The surface this antibody covers is a mostly helical patch on an HTH hxlR-type domain-containing protein from Flavobacterium. The heavy chain sits over a glutamine and two leucines, while the light chain reaches a more charged area with several glutamates. All structures and binding effects here are computed, and none come from measurements.

Target: MKIKTQDNFPQNNPETSDAVANKNDIIPIMDALYVINGKWRIPIMITLMEGSKRFGEIQKEIDKITSKVLAHELKEMELNSFVEKKTCDESPLRAEYTLTQYSLLLEPVLSSLRDFGILHRKKIREQAV

Starting antibody Fv: VH: EVQLVQSGPELKKPGASVKVSCKASGYTLTDYPINWVRQAPGQGLEWMGWIITDVAKPTYADDFKGRFVFSLDTSVSTAYLQISSLKAEDTAVYYCERILGYSNWGQGTLVTVSS VL: DIQVTQSPSSLSASVGDRVTITCITSTDVRKALNWYQQKPGKVPKLLISGASNLQPGVPSRFSGSGSGTDFTLTISSLQPEDVATYYCLQKRYLPYTFGQGTKVEIK

A model of the two together, with the target as the first chain:
Amino acid sequence: MKIKTQDNFPQNNPETSDAVANKNDIIPIMDALYVINGKWRIPIMITLMEGSKRFGEIQKEIDKITSKVLAHELKEMELNSFVEKKTCDESPLRAEYTLTQYSLLLEPVLSSLRDFGILHRKKIREQAV
Amino acid sequence: EVQLVQSGPELKKPGASVKVSCKASGYTLTDYPINWVRQAPGQGLEWMGWIITDVAKPTYADDFKGRFVFSLDTSVSTAYLQISSLKAEDTAVYYCERILGYSNWGQGTLVTVSS
Amino acid sequence: DIQVTQSPSSLSASVGDRVTITCITSTDVRKALNWYQQKPGKVPKLLISGASNLQPGVPSRFSGSGSGTDFTLTISSLQPEDVATYYCLQKRYLPYTFGQGTKVEIK
Repeated sequence: MKIKTQDNFPQNNPETSDAVANKNDIIPIMDALYVINGKWRIPIMITLMEGSKRFGEIQKEIDKITSKVLAHELKEMELNSFVEKKTCDESPLRAEYTLTQYSLLLEPVLSSLRDFGILHRKKIREQAV
Repeated sequence: EVQLVQSGPELKKPGASVKVSCKASGYTLTDYPINWVRQAPGQGLEWMGWIITDVAKPTYADDFKGRFVFSLDTSVSTAYLQISSLKAEDTAVYYCERILGYSNWGQGTLVTVSS
Repeated sequence: DIQVTQSPSSLSASVGDRVTITCITSTDVRKALNWYQQKPGKVPKLLISGASNLQPGVPSRFSGSGSGTDFTLTISSLQPEDVATYYCLQKRYLPYTFGQGTKVEIK
């Protein structure tokens, strides 16, 4: 559950619960999770790391995504400045999507998530034996 | 006519510092990221990292964390690579490359480190 | 780090020959692989992005294929101006990693 804006706690009080100290960490972490969360955003980003692609090309690369869902996700990613839609003036029906420079800020984050996911999956498999 | 023009060759002693410049023209520096790529003499290409130019945020490959610093001066449309505490193994050609649009390379800067 | 291994390390072929260079990655990088050409004494040049997308101005005798871990750069009919070292680069995972290069010569 996302941490909502709360009453301001005194920041000079070391006896205040960790909730006050954690506001400076929790809200930014939750914002980052909100941006990358969802079934489709990371798969779309990974697909576009390969280069600019037309809508249909993205859809083919992501198993089981519908056109309606892909359109919604691409629009959300545009609004968050991760994706831009490029139209060709000579051929406007051939719009392409590309990752923005801003989206590259996510690559170290995704790298860390991947590394953790690999280790965690290994740990869980070893427990099941 | 996008161009990346790098500073000239450098001859340095171990322990010194060097700052390689990469001046961009034909586009706005802050519109595209800049890669830095190293090529030691007779060797292949090595990705050093990039700088996200709209927020001046670098990312380094592990071998280049520490002594290597990417920076920008947007007032002169220039990206920089600074190497401190130079070692003999830093001898190489250093390239800047604009990415995410078309790929455009600087001409390379030879840094020679010898006693 | 993702290991990227090119083969062969060098080759020599006659004008008109079909040349094939391979690039093997240690993990699945999908199609996030570029090919670069570096002619002697020159700066590198991007030939192919996304495994198979030929860059503007690159002769059609160059082609790329592959996905996952196995990638190929093909020169359908080698020309004298193709003498160069060719590099692949995986760009799926940080840090990005180049292959060690393949030197192509005429003879």

H: and L: mark the antibody's heavy and light chains, and target residues have no prefix. Numbering is sequential along each chain. Each variant is built on and compared with the baseline, the best design so far.

Is the variant with H:Tyr32Phe and L:Tyr93Phe affinity-enhancing, affinity-reducing or neutral? Prediction: neutral, so the baseline stays. Each replacement removes a hydroxyl and keeps the ring. H:Phe32 only grazes Gln101 and L:Phe93 rests against Arg114, just as the tyrosines do, which suggests neither hydroxyl contributes much.

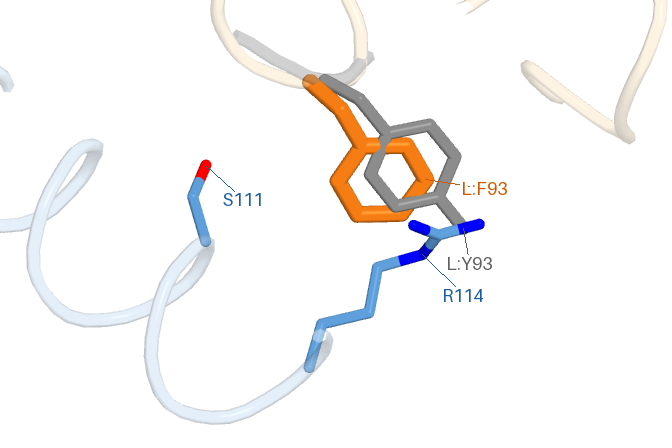
L:Tyr93Phe beside Ser111 and Arg114, with the old side chain gray, the new one orange and target residues blue. The close-ups each come from a single predicted structure, whose polar contacts are dashed; the text counts only contacts that most of the models share.

How would you classify the effect of H:Thr30Val with H:Ile52Phe on affinity? Prediction: strongly detrimental, and both are dropped. In the baseline, the H:Thr30 backbone hydrogen-bonds to Gln101, and H:Ile52 nestles against Gln101, Leu104 and Leu105. The variant has no reliable docked arrangement. A phenyl ring may be too bulky for that spot, though the two replacements cannot be separated.

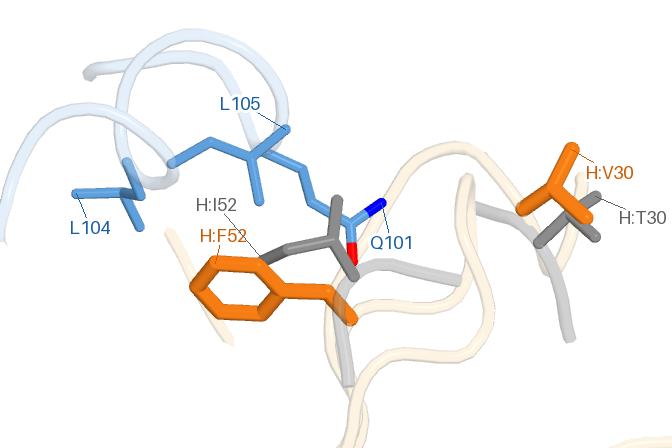
H:Ile52Phe and H:Thr30Val with Gln101, Leu104 and Leu105.

Would a variant with H:Lys57Trp and L:Ala32Lys bind less well than the baseline? Prediction: yes, less well, so it is set aside. The tryptophan keeps the lysine's contact with Leu105 and also reaches Pro10 and Asn12. Where L:Ala32 just brushes Glu50, the new lysine lies against Met49 and Glu50 and hydrogen-bonds to the Met49 backbone. But the antibody shifts, L:Lys31 loses Glu50, and L:Arg92 loses Ile46. The larger side chains seem to gain contacts at the expense of established ones.

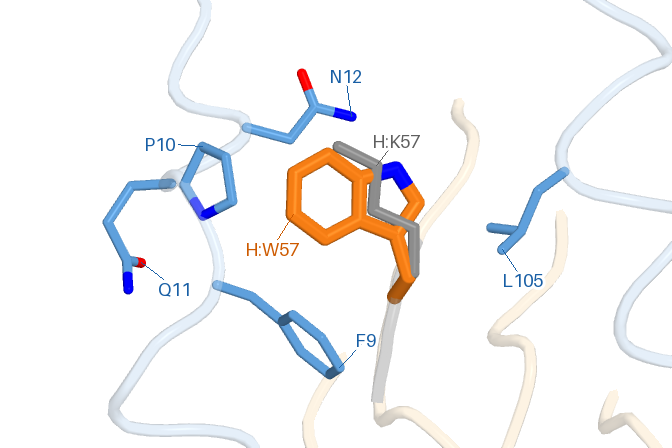
H:Lys57Trp with Phe9, Pro10, Gln11, Asn12 and Leu105, the old binder overlaid on the new pose.

Following L:Leu94Asn, how does binding compare with the baseline? Prediction: it is worse, and the leucine stays. In CDR-L3, L:Leu94 leans on Glu107 and Pro108, whereas asparagine finds no lasting contact. L:Lys31 gains a salt bridge to Glu61, but H:Pro33 loses Leu104 and L:Arg92 loses Ile46. A hydrophobic side chain probably suits the proline ring and the glutamate's carbon stem better than a polar amide does.

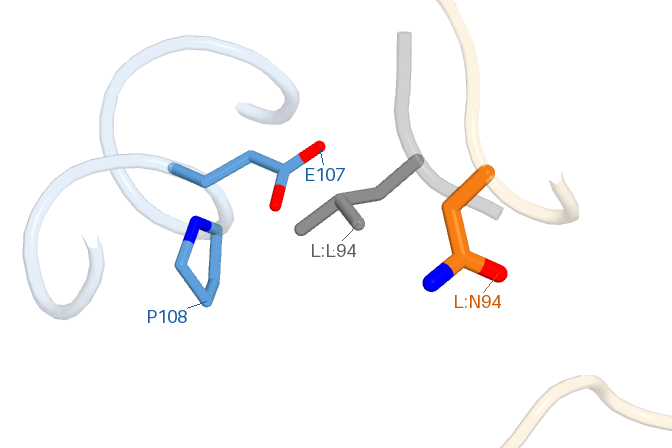
L:Leu94Asn beside Glu107 and Pro108.

Does L:Arg30Gln with L:Arg92Lys weaken binding? Prediction: yes, and neither is kept. L:Arg30 in CDR-L1 forms salt bridges with Glu50 and Glu61, despite the like charge of Lys53 nearby. Neutral glutamine cannot, and only skims Ile46 and Glu50. L:Lys92 also makes much less of the arginine's contact with Ile46. The lost salt bridges are a likely cause, but either replacement could contribute.

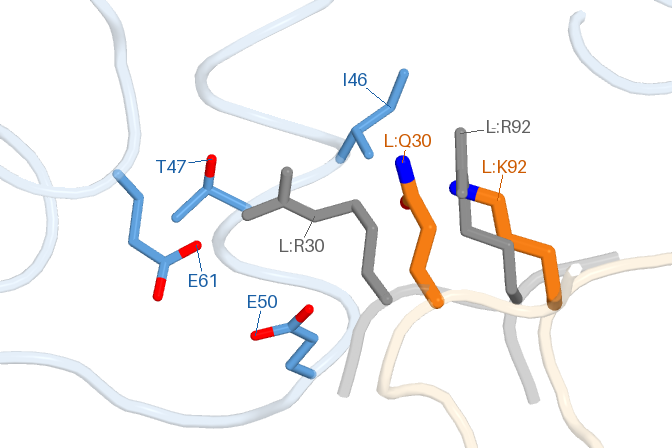
L:Arg30Gln and L:Arg92Lys with Ile46, Thr47, Glu50 and Glu61.

True or false: H:Asp54Glu would cost the antibody some binding. Prediction: false; it gains binding and becomes the baseline. This CDR-H2 replacement keeps the charge and adds one methylene. The aspartate rests against Gln101, while the glutamate hydrogen-bonds to it through its backbone. The longer side chain may let the loop settle more favorably.

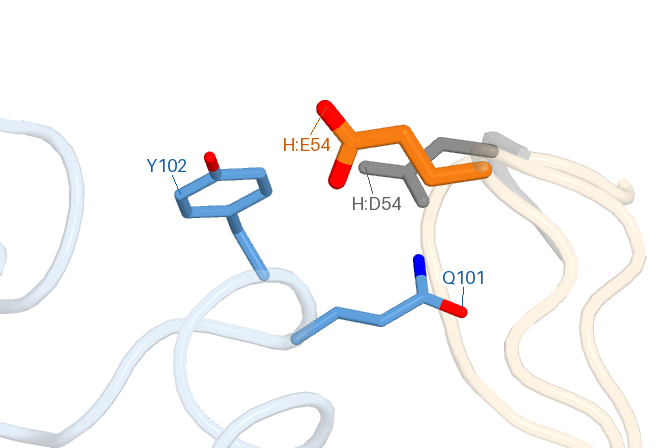
H:Asp54Glu near Gln101 and Tyr102.

Does the variant with H:Thr59Phe and L:Lys91Asn enhance affinity, reduce it or leave it alone? Prediction: it is about neutral, and the baseline holds. Phenylalanine turns a glancing contact with Pro108 into real packing. Meanwhile, L:Asn91 gives up the lysine's faint touch on Met49, and H:Leu100 loses Leu104. The gains and losses may simply cancel.

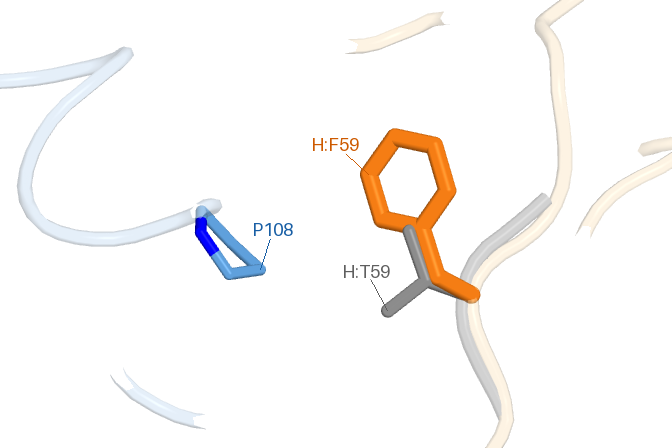
H:Thr59Phe beside Pro108.

Is the effect of H:Thr53Glu with L:Arg30Tyr enhancing, neutral or detrimental? Prediction: severely detrimental, so both are discarded. H:Thr53 hydrogen-bonds to Gln101 through backbone and side chain, and L:Arg30 pairs with Glu50 and Glu61. The variant yields no trustworthy pose. Removing the hydroxyl and the positive charge plausibly disturbs an anchor on each chain, though their shares are unknown.

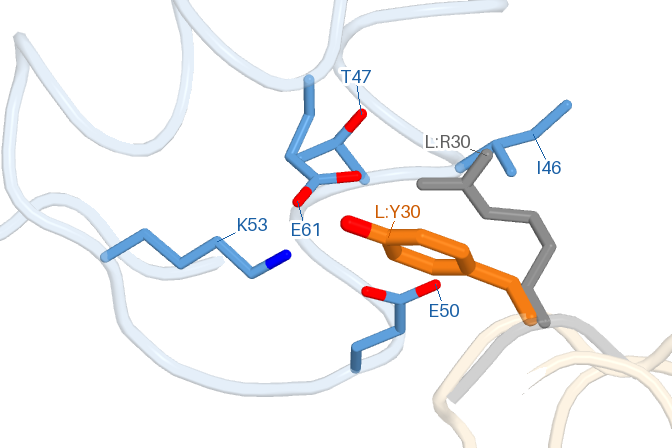
L:Arg30Tyr with Ile46, Thr47, Glu50, Lys53 and Glu61, the variant overlaid on the earlier pose.

Would H:Asp31Asn with H:Ile52Val bind less well than the baseline? Prediction: no, it would bind better, and both carry forward. Asparagine sheds a charge while keeping the backbone hydrogen bond to Gln101. Valine, one carbon smaller than isoleucine, still meets Gln101, Leu104 and Leu105, and H:Thr59 now settles against Pro108. A snugger fit or the lost charge could be responsible; the contacts do not say which.

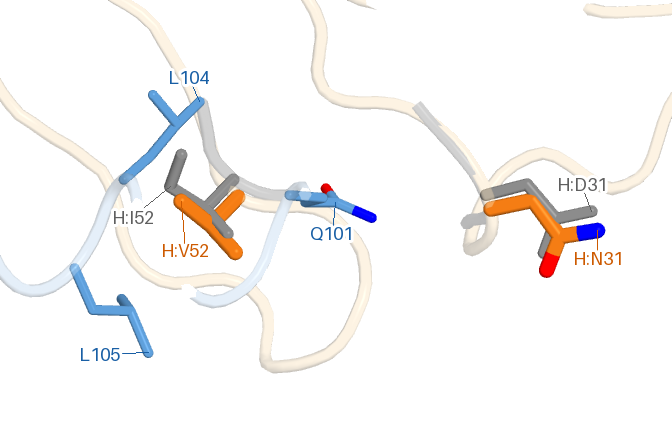
H:Ile52Val and H:Asp31Asn with Gln101, Leu104 and Leu105.

After H:Pro33Ala and L:Tyr96Arg, how does the antibody compare with the baseline? Prediction: it binds better, making this the new baseline. H:Pro33 lies against Gln101 and Leu104, while alanine makes a backbone hydrogen bond to Gln101, perhaps using the amide hydrogen that proline lacks. L:Arg96 gives up the tyrosine's hydrogen bond to Glu107 and only brushes it and Leu104, although its charge may suit the neighborhood. Elsewhere, L:Lys91 gains contact with Glu50, and H:Glu54 loses its bond to Gln101. The credit belongs to the pair.

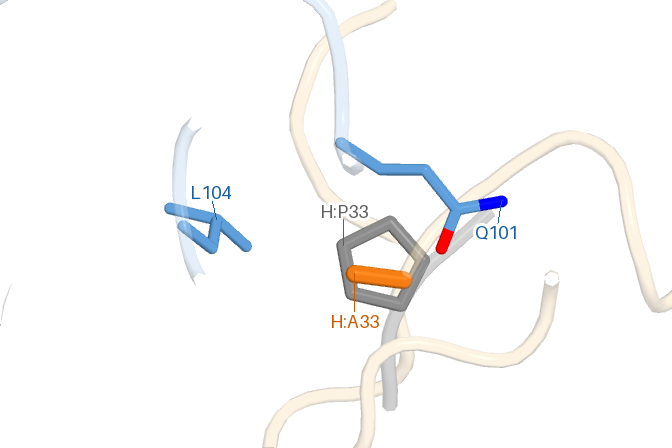
H:Pro33Ala beside Gln101 and Leu104.

Do H:Asn31His and L:Asn53Glu weaken binding? Prediction: no, binding looks unaffected, and the baseline remains. Histidine preserves the backbone bond to Gln101, and L:Glu53 loses only the asparagine's marginal contact with Glu50. L:Lys91 picks up a hydrogen bond to the Glu50 backbone and L:Arg30 is no longer close to Lys53, without evident net benefit.

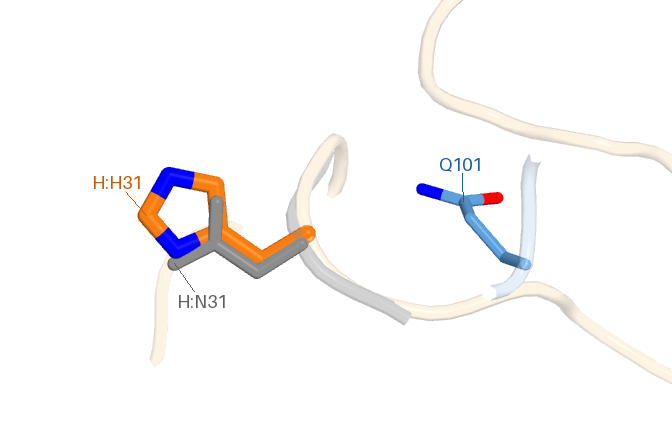
H:Asn31His beside Gln101.

True or false: L:Arg30Lys with L:Leu94Arg would cost some binding. Prediction: true, a great deal is lost, and neither is retained. Lysine keeps the charge but hardly reaches Glu50, and the salt bridges to Glu50 and Glu61 disappear. L:Arg94 forms a salt bridge with Glu107 but lacks the leucine's contact with Pro108. The pose shifts, separating L:Arg92 from Ile46 and L:Tyr93 from Arg114, though L:Lys91 bonds to the Glu50 backbone. Charge alone apparently cannot stand in for reach and shape.

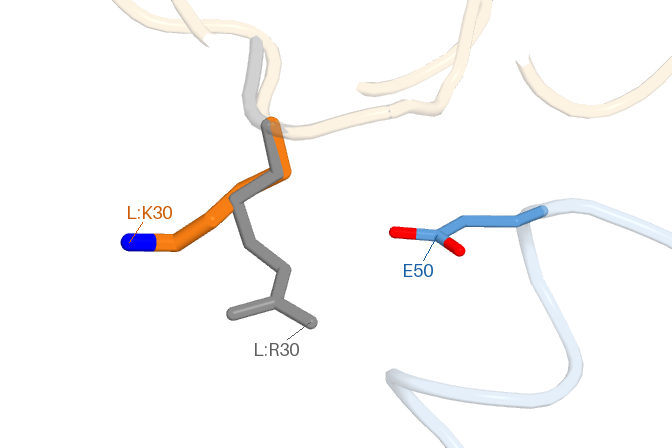
L:Arg30Lys beside Glu50, the old binder overlaid on the new pose.

How would you classify the variant with H:Thr30Arg and L:Ser49Asn? Prediction: neutral, leaving the baseline unchanged. Arginine makes the same backbone bond to Gln101 as threonine, so side-chain size seems to matter little there. In the framework, L:Ser49 grazes Glu50, and asparagine merely extends that light touch to Gly51.

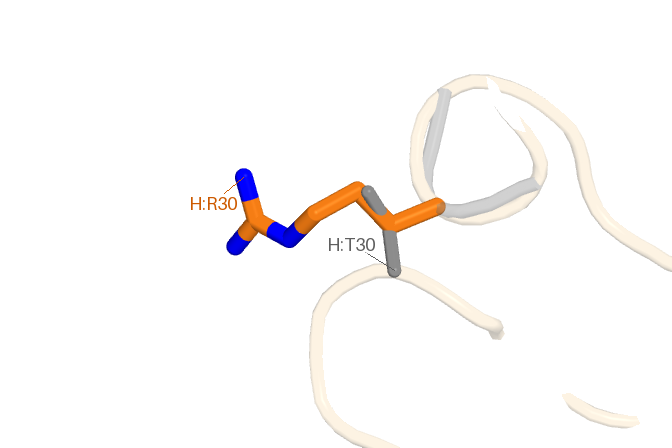
H:Thr30Arg, with no target residue close enough to be drawn.

What effect do H:Asn31Tyr and H:Val52Lys have on affinity? Prediction: a heavily detrimental one, and both are dropped. The baseline has a backbone bond from H:Asn31 to Gln101 and valine against Gln101, Leu104 and Leu105, but the variant cannot be placed with confidence. A long, charged lysine probably fits poorly among the leucines, although the tyrosine may share the blame.

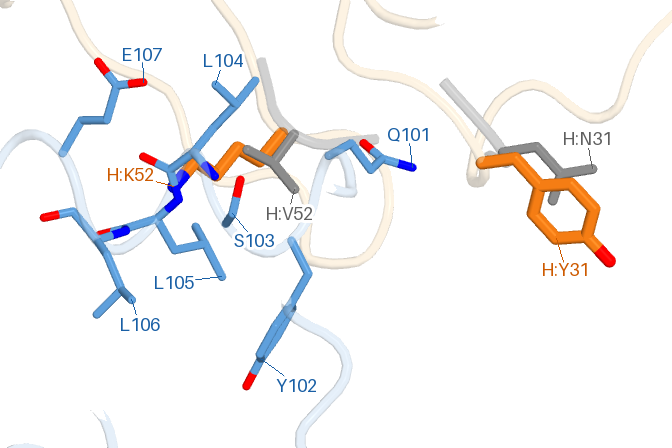
H:Val52Lys and H:Asn31Tyr with target residues Gln101 through Glu107, the variant overlaid on the earlier pose.

The best design combines H:Asp31Asn, H:Pro33Ala, H:Ile52Val, H:Asp54Glu and L:Tyr96Arg. It has a confidently modelled interface and is predicted to bind far better than the starting antibody.

Its sequence: VH: EVQLVQSGPELKKPGASVKVSCKASGYTLTNYAINWVRQAPGQGLEWMGWIVTEVAKPTYADDFKGRFVFSLDTSVSTAYLQISSLKAEDTAVYYCERILGYSNWGQGTLVTVSS VL: DIQVTQSPSSLSASVGDRVTITCITSTDVRKALNWYQQKPGKVPKLLISGASNLQPGVPSRFSGSGSGTDFTLTISSLQPEDVATYYCLQKRYLPRTFGQGTKVEIK

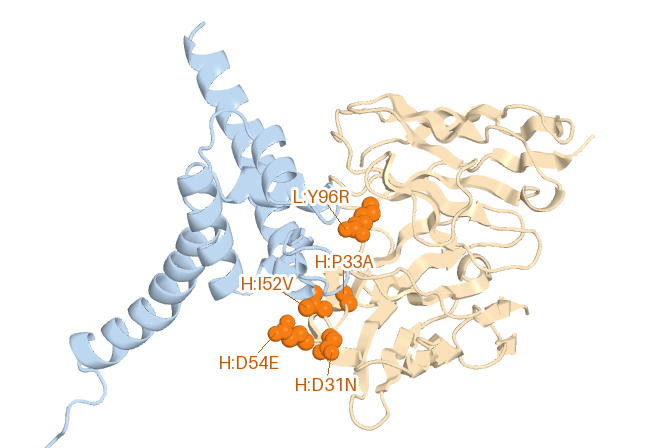
The whole final complex, with the target pale blue, the binder pale orange and side chains that differ from the start as orange spheres.

On the heavy chain, the predictions favor surrounding Gln101 with hydrogen bonds, from the backbones of H:Thr30, H:Asn31, H:Ala33 and H:Thr53 and from the H:Thr53 side chain. Positions H:30 and H:31 allow some variety, and glutamate is preferred to aspartate at H:54. Leu104 and Leu105 call for nonpolar cover, supplied by H:Trp50, H:Val52, H:Val55, H:Leu100 and the stem of H:Lys57, with a compact aliphatic residue the best-supported choice at H:52.

On the light chain, they favor arginine at L:30 for Glu50 and Glu61, and leucine at L:94 for Glu107 and Pro108. L:Lys31 and L:Lys91 on Glu50, L:Arg92 on Ile46 and an aromatic ring at L:93 on Arg114 complete the surface, with L:Arg96 accompanying H:Ala33. The models argue against a polar residue at L:94 and, less firmly because these changes come in pairs, against replacing L:Arg30 or H:Thr53, putting bulk or charge at H:52, or adding large side chains that shift the antibody off its existing contacts.